Engineer: The target is a PD-(D/E)XK endonuclease-like domain-containing protein, possibly a single domain of it: MIETRYNYTELKRRSVEGQRLYTCPDGNAVPSVTTILDKTKPEEKKQALMKWRRSVGEQKAQQIVTEAANRGTRMHKYLEDHINGETLKESVTNPYAQQSLDMAKIVIKEGLKHVDEFWGTEVALYFPEIYAGTTDCVGIHQGEGAILDFKQSNKPKKREWIEDYFLQLAAYAEAHNEVHGTDIRKGVVLMCTKDYQYQEFISEGAEFEMWRTLWWQRVEEYYKKYR

The starting binder is a nanobody, numbered sequentially rather than by an antibody scheme: EVQLVESGGGLVQPGGSLRLSCAASGFLVKLLEMSWVRQAPGKGLEWVATIRRTGRNKYYVDSVKGRFTISRDNAKKSLYLQMNSLRAEDTAVYYCARNTFPTLGIESVRGIDHRGQGTLVTVSS

Modelled complex:
Amino acid sequence: MIETRYNYTELKRRSVEGQRLYTCPDGNAVPSVTTILDKTKPEEKKQALMKWRRSVGEQKAQQIVTEAANRGTRMHKYLEDHINGETLKESVTNPYAQQSLDMAKIVIKEGLKHVDEFWGTEVALYFPEIYAGTTDCVGIHQGEGAILDFKQSNKPKKREWIEDYFLQLAAYAEAHNEVHGTDIRKGVVLMCTKDYQYQEFISEGAEFEMWRTLWWQRVEEYYKKYR
Amino acid sequence: EVQLVESGGGLVQPGGSLRLSCAASGFLVKLLEMSWVRQAPGKGLEWVATIRRTGRNKYYVDSVKGRFTISRDNAKKSLYLQMNSLRAEDTAVYYCARNTFPTLGIESVRGIDHRGQGTLVTVSS
Repeated sequence: MIETRYNYTELKRRSVEGQRLYTCPDGNAVPSVTTILDKTKPEEKKQALMKWRRSVGEQKAQQIVTEAANRGTRMHKYLEDHINGETLKESVTNPYAQQSLDMAKIVIKEGLKHVDEFWGTEVALYFPEIYAGTTDCVGIHQGEGAILDFKQSNKPKKREWIEDYFLQLAAYAEAHNEVHGTDIRKGVVLMCTKDYQYQEFISEGAEFEMWRTLWWQRVEEYYKKYR
Repeated sequence: EVQLVESGGGLVQPGGSLRLSCAASGFLVKLLEMSWVRQAPGKGLEWVATIRRTGRNKYYVDSVKGRFTISRDNAKKSLYLQMNSLRAEDTAVYYCARNTFPTLGIESVRGIDHRGQGTLVTVSS
């Protein structure tokens, strides 16, 4: 199922002062995309998260966050296996695994049907000397090169709530274009809620260009403050 | 504060060569795409070349392809334009520029938020 069009190189990670860094093929250590986004997160979004945690209680909030992360990890693994050519089981006995399997099947049916080519899954990408990260999938989506991101969500999302996802897609596209000489200008979020509702968010055209610009502004903010 | 200082202009005969330099300061040069733009006497600003952040990818206006080479040295915070086989039509003030908004066109002047004072290149026999 994967079309080998580009040589994707694994990147080594290391921790420096509690921050995760990637070592690029040229030997430079760079921050991850998610580190840059976390360290430049607007104050109002930090306050909104803290308010939510206080409203539900810290122990309950942590349980919700942990189960969402586990659900997402399981769903991503099923999706990766499918893209790599494995046949997914019809069912499993663990009800938490079954939920993630059902979510993955929805993403396959509703979202991956629009992917014309798969170039890779769990692809390490880097922008030399500046940043790195790992994207869920890269390929051709409806005839255009695209960065693809799989998301689980506890509830349906509005576009204005997921701006960091669009920044992340732009970051990976910029890195892929820099290293591999492509012209990817499209990002796709393929999202399934824990209650099996599918959502698809596409960044393209003028909107993608806006997110690319905003991504580089977050990068500049990070380097001014922390380097 | 952002500063861009061009140098290397001068009078040269057709067919000759010049190397323009730009010293950049007041910002993290490696994070920005950089461009050369020019303004011929009595004309508007024209985009000449753009170089992406690492220096690997370069773009040129058609009239200079094969004759001009843009380059950068991020460690020295410098941008360069090697101009060979110069023609009278290349006479202009050349500006070093930051391209903060390449989404407005990597091959245009629209994404430029800062430029220097310029350096004059005159190509005349």

Where do they meet?

Analyst: On a largely helical patch that mixes greasy side chains with glutamates. The binder's CDR1 loop lies against target I130 and the stretch around Y223. CDR2 meets target F127, P128, W216, E174 and E178, while CDR3 reaches target E209 and T213. All structures and effects on binding here are computed predictions, not measurements.

Engineer: The first trial is R52→Q in the binder's CDR2. Would it lose grip on the target?

Analyst: Yes, its predicted grip loosens. R52 forms a salt bridge with target E174, despite lying near the like-charged target R212. Glutamine removes both attraction and repulsion, and no reliable pose emerges, so the attraction may matter more here. The start remains the working design.

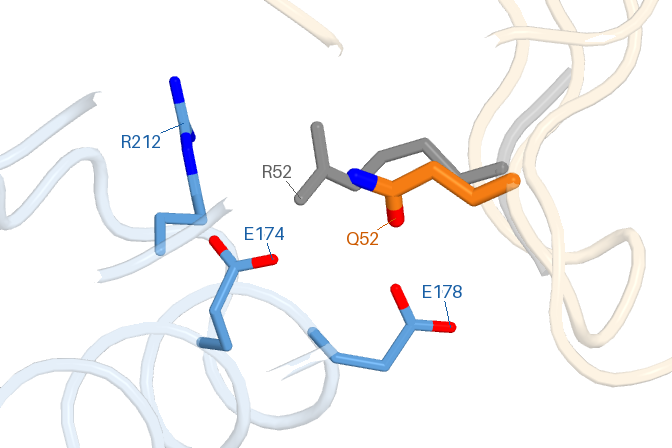
R52→Q near target E174, E178 and R212, with the old side chain gray, the new one orange and target residues blue. Each close-up shows one of several predicted models, with close polar atoms joined by dashes; the description keeps to bonds found in a majority of the models.

Engineer: How would you categorise R53→Y, next door: affinity-enhancing, reducing or neutral?

Analyst: Affinity-reducing, by prediction. R53 rests against target F127 and W216 while pairing with E174. Tyrosine offers a ring but no positive charge, which may be why the variant cannot be placed with confidence.

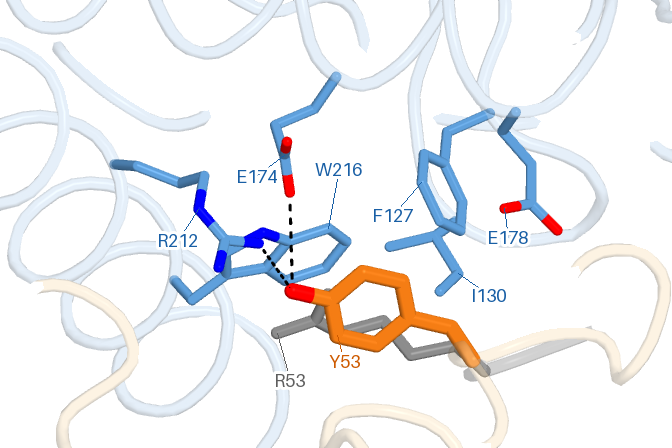
R53→Y among target F127, E174 and W216.

Engineer: Would L28→M in CDR1, with T103→S in CDR3, tighten or loosen the grip?

Analyst: Neither, the predictions suggest, so the working design stands. M28 keeps leucine's contact with target Y223 but not K224, and binder K30 slips off Y223. S103 touches target E209 as threonine does. These small changes seem tolerable.

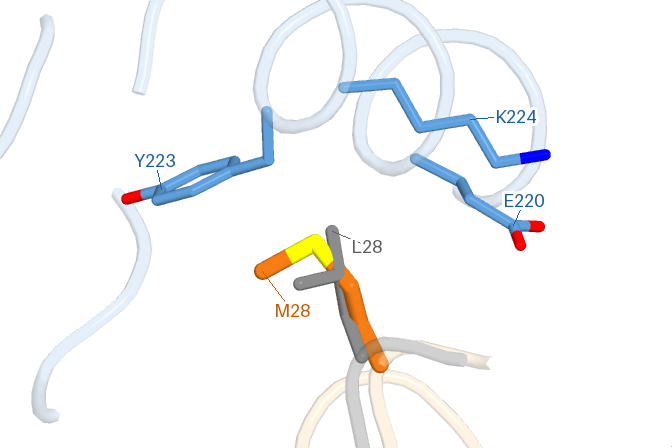
L28→M beside target E220, Y223 and K224.

Engineer: Is R53→S a gain or a loss for binding?

Analyst: Seemingly a loss, as modelled. Serine is probably too short to cover target F127 and W216, and it has no charge to pair with E174. The pose becomes uncertain.

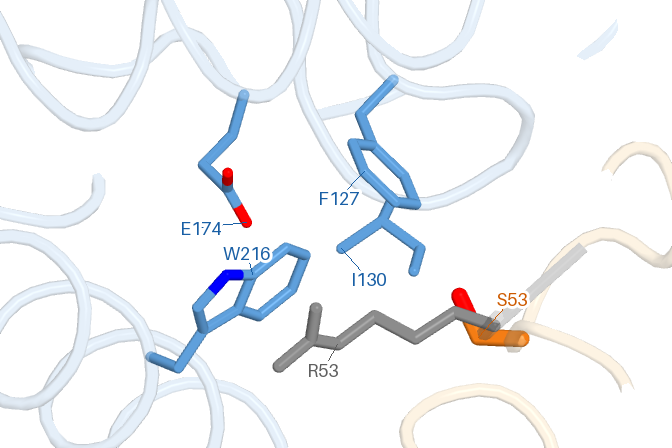
R53→S with target F127, I130, E174 and W216.

Engineer: Would you keep or drop R53→I combined with P102→Q in CDR3?

Analyst: Drop it; predicted binding suffers. Isoleucine is greasy but cannot replace the salt bridge to target E174, while P102 only grazes target R212 to begin with. No dependable pose results, and the two swaps' effects cannot be separated.

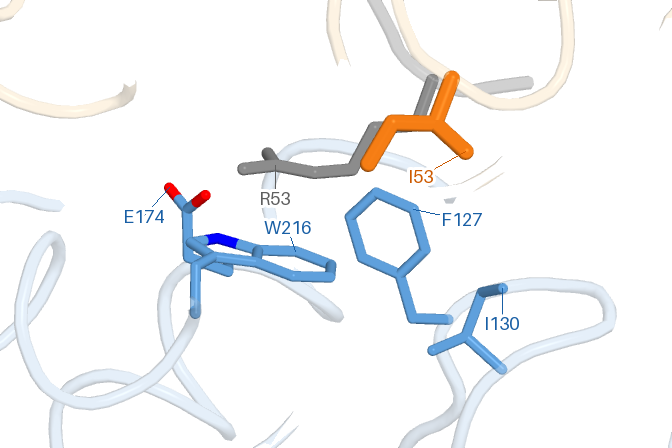
R53→I near target F127, E174 and W216.

Engineer: If L31→Y were made in CDR1, would the binder lose grip?

Analyst: Yes, its grip is expected to loosen. L31 nestles among target I130, V219, E220 and Y223. A larger, hydroxyl-tipped ring may not fit there, and the variant finds no convincing placement.

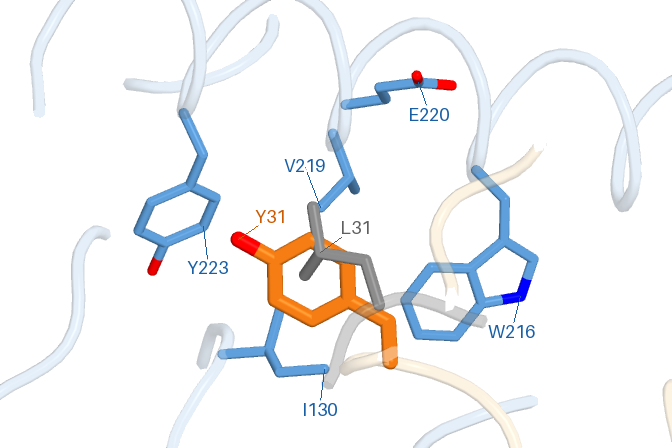
L31→Y among target I130, V219, E220 and Y223.

Engineer: Categorise N57→K, in CDR2.

Analyst: Affinity-neutral in the predictions, so it is not carried forward. N57 only brushes target N177 and E178, and lysine makes no lasting contact. Simply putting a positive charge near a glutamate apparently earns nothing.

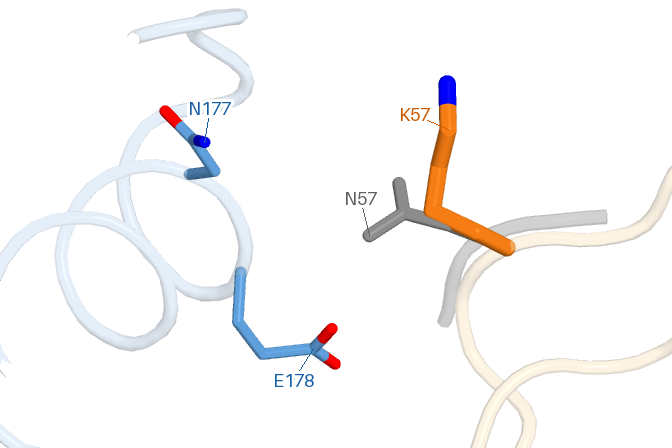
N57→K near target N177 and E178.

Engineer: Would K30→R in CDR1, with T54→I in CDR2, tighten or loosen the grip?

Analyst: Loosen it, as computed. K30 leans on target Y223, while T54 sits against target F127 and P128 and hydrogen-bonds to E178. Arginine keeps the charge, whereas isoleucine gives up the hydroxyl. Either swap could lie behind the unsettled pose.

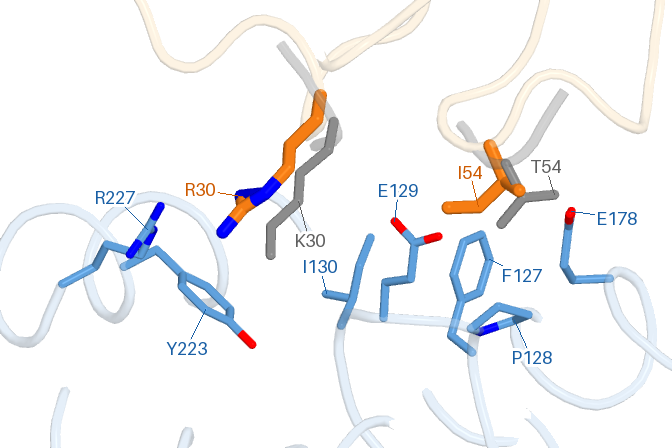
T54→I and K30→R with target F127, P128, E178 and Y223.

Engineer: Is R56→F in CDR2, with T103→N, a gain or a loss?

Analyst: A predicted loss. R56 skims target P128, E178 and V179, and T103 rests on target E209. The pair removes a charge near a glutamate and trades threonine for an amide. Without a trustworthy pose, the contacts don't settle the cause.

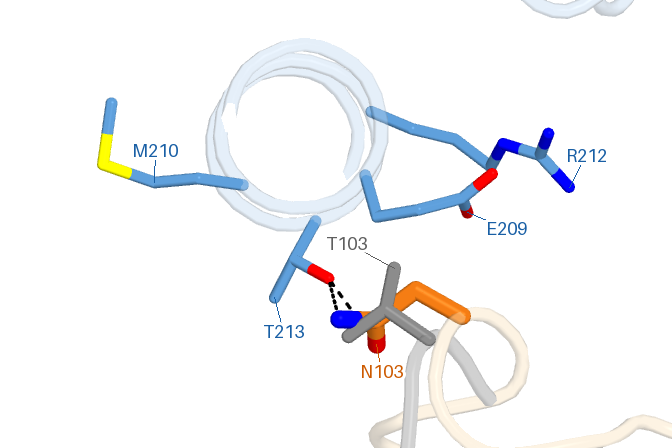
T103→N near target E209, R212 and T213.

Engineer: Keep or drop R53→W?

Analyst: Drop it; modelled binding suffers. Even a large ring yields no secure pose beside target F127 and W216. Like tyrosine and serine, it lacks arginine's combination of a long, flexible stem and a charge for target E174, the likely requirement.

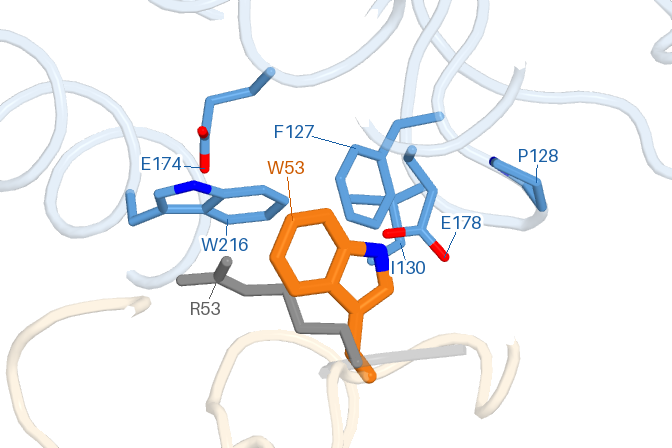
R53→W laid onto the earlier design's pose, near target F127, E174 and W216.

Engineer: Would T54→N on its own cost grip?

Analyst: Yes, the computed grip loosens, and the placement turns doubtful. Asparagine can hydrogen-bond too, so polarity alone seems insufficient. Threonine's compact branch may fit target F127 and P128 while aiming its hydroxyl at E178.

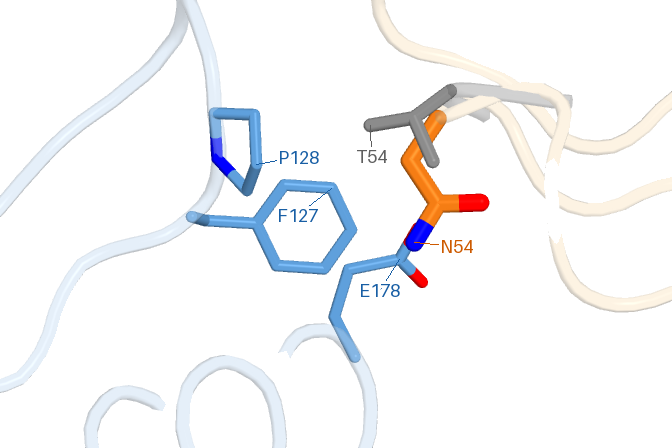
T54→N overlaid on the earlier pose, beside target F127, P128 and E178.

Engineer: Which category fits L31→F with T54→Y?

Analyst: Affinity-reducing, by prediction. Rings replace the leucine against target I130 and V219 and the threonine bonded to target E178. Crowding at either spot is plausible, but no reliable pose shows it.

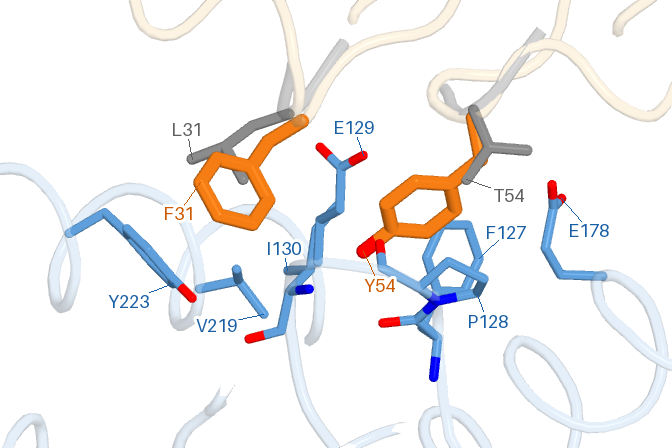
L31→F and T54→Y overlaid on the earlier pose, with target F127, I130, E178 and V219.

Engineer: Would K30→L with L31→V tighten or loosen the grip?

Analyst: Loosen it, the predictions say. Both original residues touch target Y223, and the variant has no clear placement. Valine may fall short of leucine's reach, or lysine's charge may be missed; this trial cannot distinguish them.

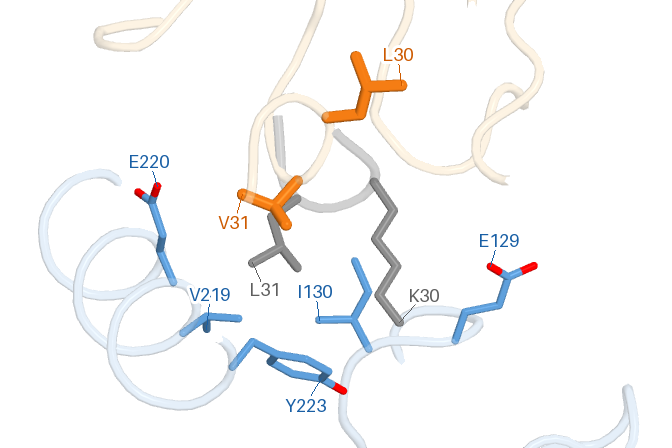
L31→V and K30→L laid onto the earlier pose, near target E129, I130 and Y223.

Engineer: Is L31→M with T103→A a gain or a loss?

Analyst: Seemingly a loss, as computed, with an uncertain pose. Methionine trades leucine's branched shape for flexibility near target I130 and V219, and alanine offers target E209 less surface. Either could contribute.

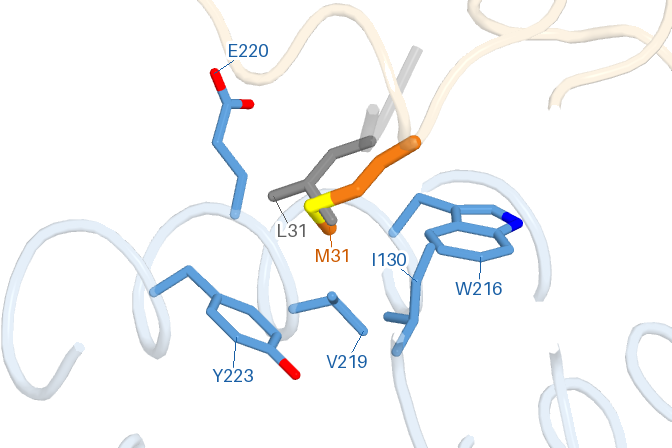
L31→M among target I130, V219, E220 and Y223.

Engineer: Would you keep or drop L28→I?

Analyst: Keep it; predicted binding improves, and this becomes the working design. Isoleucine touches target Y223 and K224 just as leucine does, so the contacts don't explain the gain. Branching nearer the backbone might steady the loop.

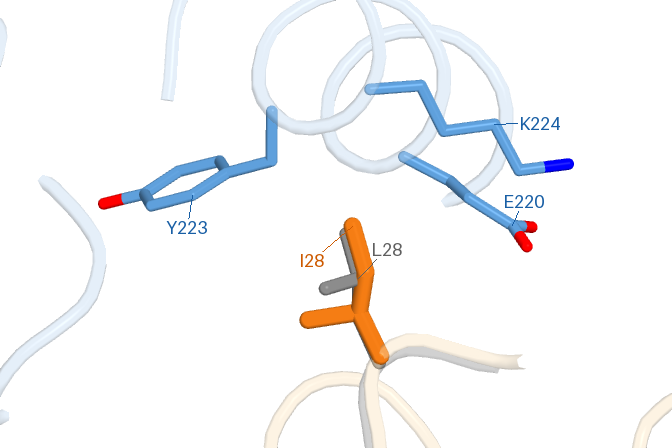
L28→I beside target E220, Y223 and K224.

Engineer: If P102→S were added, would the binder lose grip?

Analyst: No, its predicted grip tightens greatly, and the swap joins the working design. Proline has no consistent contact in the I28 design, and serine merely grazes target T213. However, neighbouring binder F101 now lies against target W216, Q217 and E220. Removing proline's backbone constraint may let CDR3 settle that ring along the helix. The gain comes even though binder R52 loses its salt bridge to target E174.

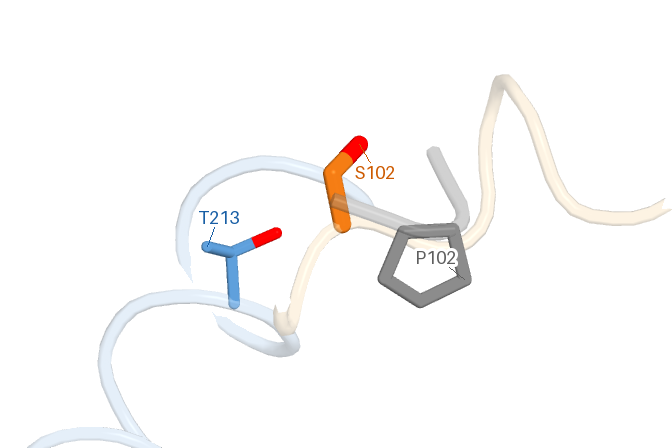
P102→S near target T213.

Engineer: Categorise L32→Y in CDR1 together with N57→K.

Analyst: Affinity-enhancing, as modelled, so both swaps are carried forward. L32 scarcely reaches target E220, whereas tyrosine rests against it and hydrogen-bonds to it. K57 gives up asparagine's faint touch on target E178, and binder R56 loses a hydrogen bond to the backbone of target V179. The earlier neutral result for N57→K points toward tyrosine, though no variant tests it alone.

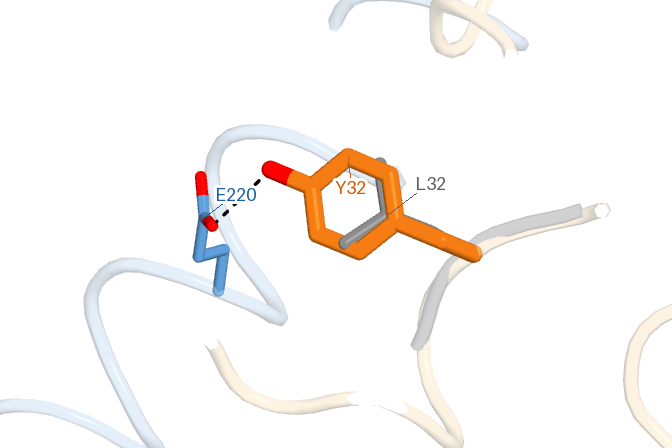
L32→Y beside target E220.

Engineer: Which design ranks best overall?

Analyst: The one carrying L28→I, L32→Y, N57→K and P102→S. It has a confidently modelled interface and is predicted to bind far better than the start: EVQLVESGGGLVQPGGSLRLSCAASGFIVKLYEMSWVRQAPGKGLEWVATIRRTGRKKYYVDSVKGRFTISRDNAKKSLYLQMNSLRAEDTAVYYCARNTFSTLGIESVRGIDHRGQGTLVTVSS

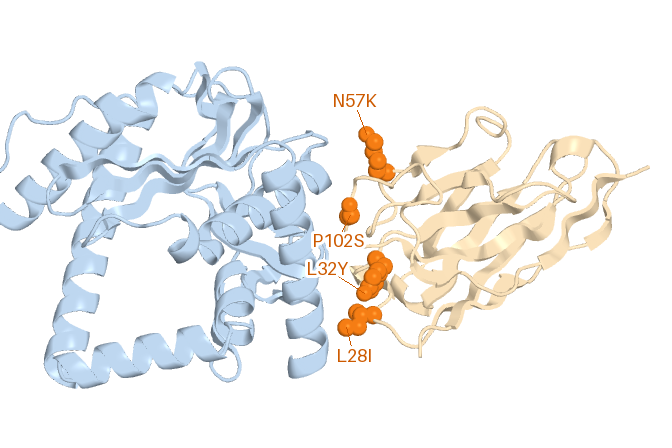
The final complex, with the target pale blue, the binder pale orange and side chains that differ from the start as orange spheres.

Engineer: What does this target want from a binder?

Analyst: The predictions favor close packing on its greasy surfaces, with polar partners for the glutamates around them. In CDR2, that means arginine at 53, spanning target F127, W216 and E174, and compact threonine at 54, bonded to target E178. In CDR1, they favor isoleucine at 28 against target Y223 and K224, leucine at 31 against target I130 and V219, and probably tyrosine at 32 for target E220. In CDR3, they favor F101 lying along the target helix, with serine rather than proline beside it. T103 also hydrogen-bonds to target E209 and R212 in the best design.

They argue against uncharged replacements at binder position 53, asparagine at 54 and tyrosine at 31. Other changes at 31 and 54 also fare worse, though only paired swaps test them. Glutamine at 52 is disfavored in the starting design, even though the arginine's salt bridge appears dispensable later. Extra bulk or charge alone is not expected to help; a side chain needs the reach and shape to meet its partner.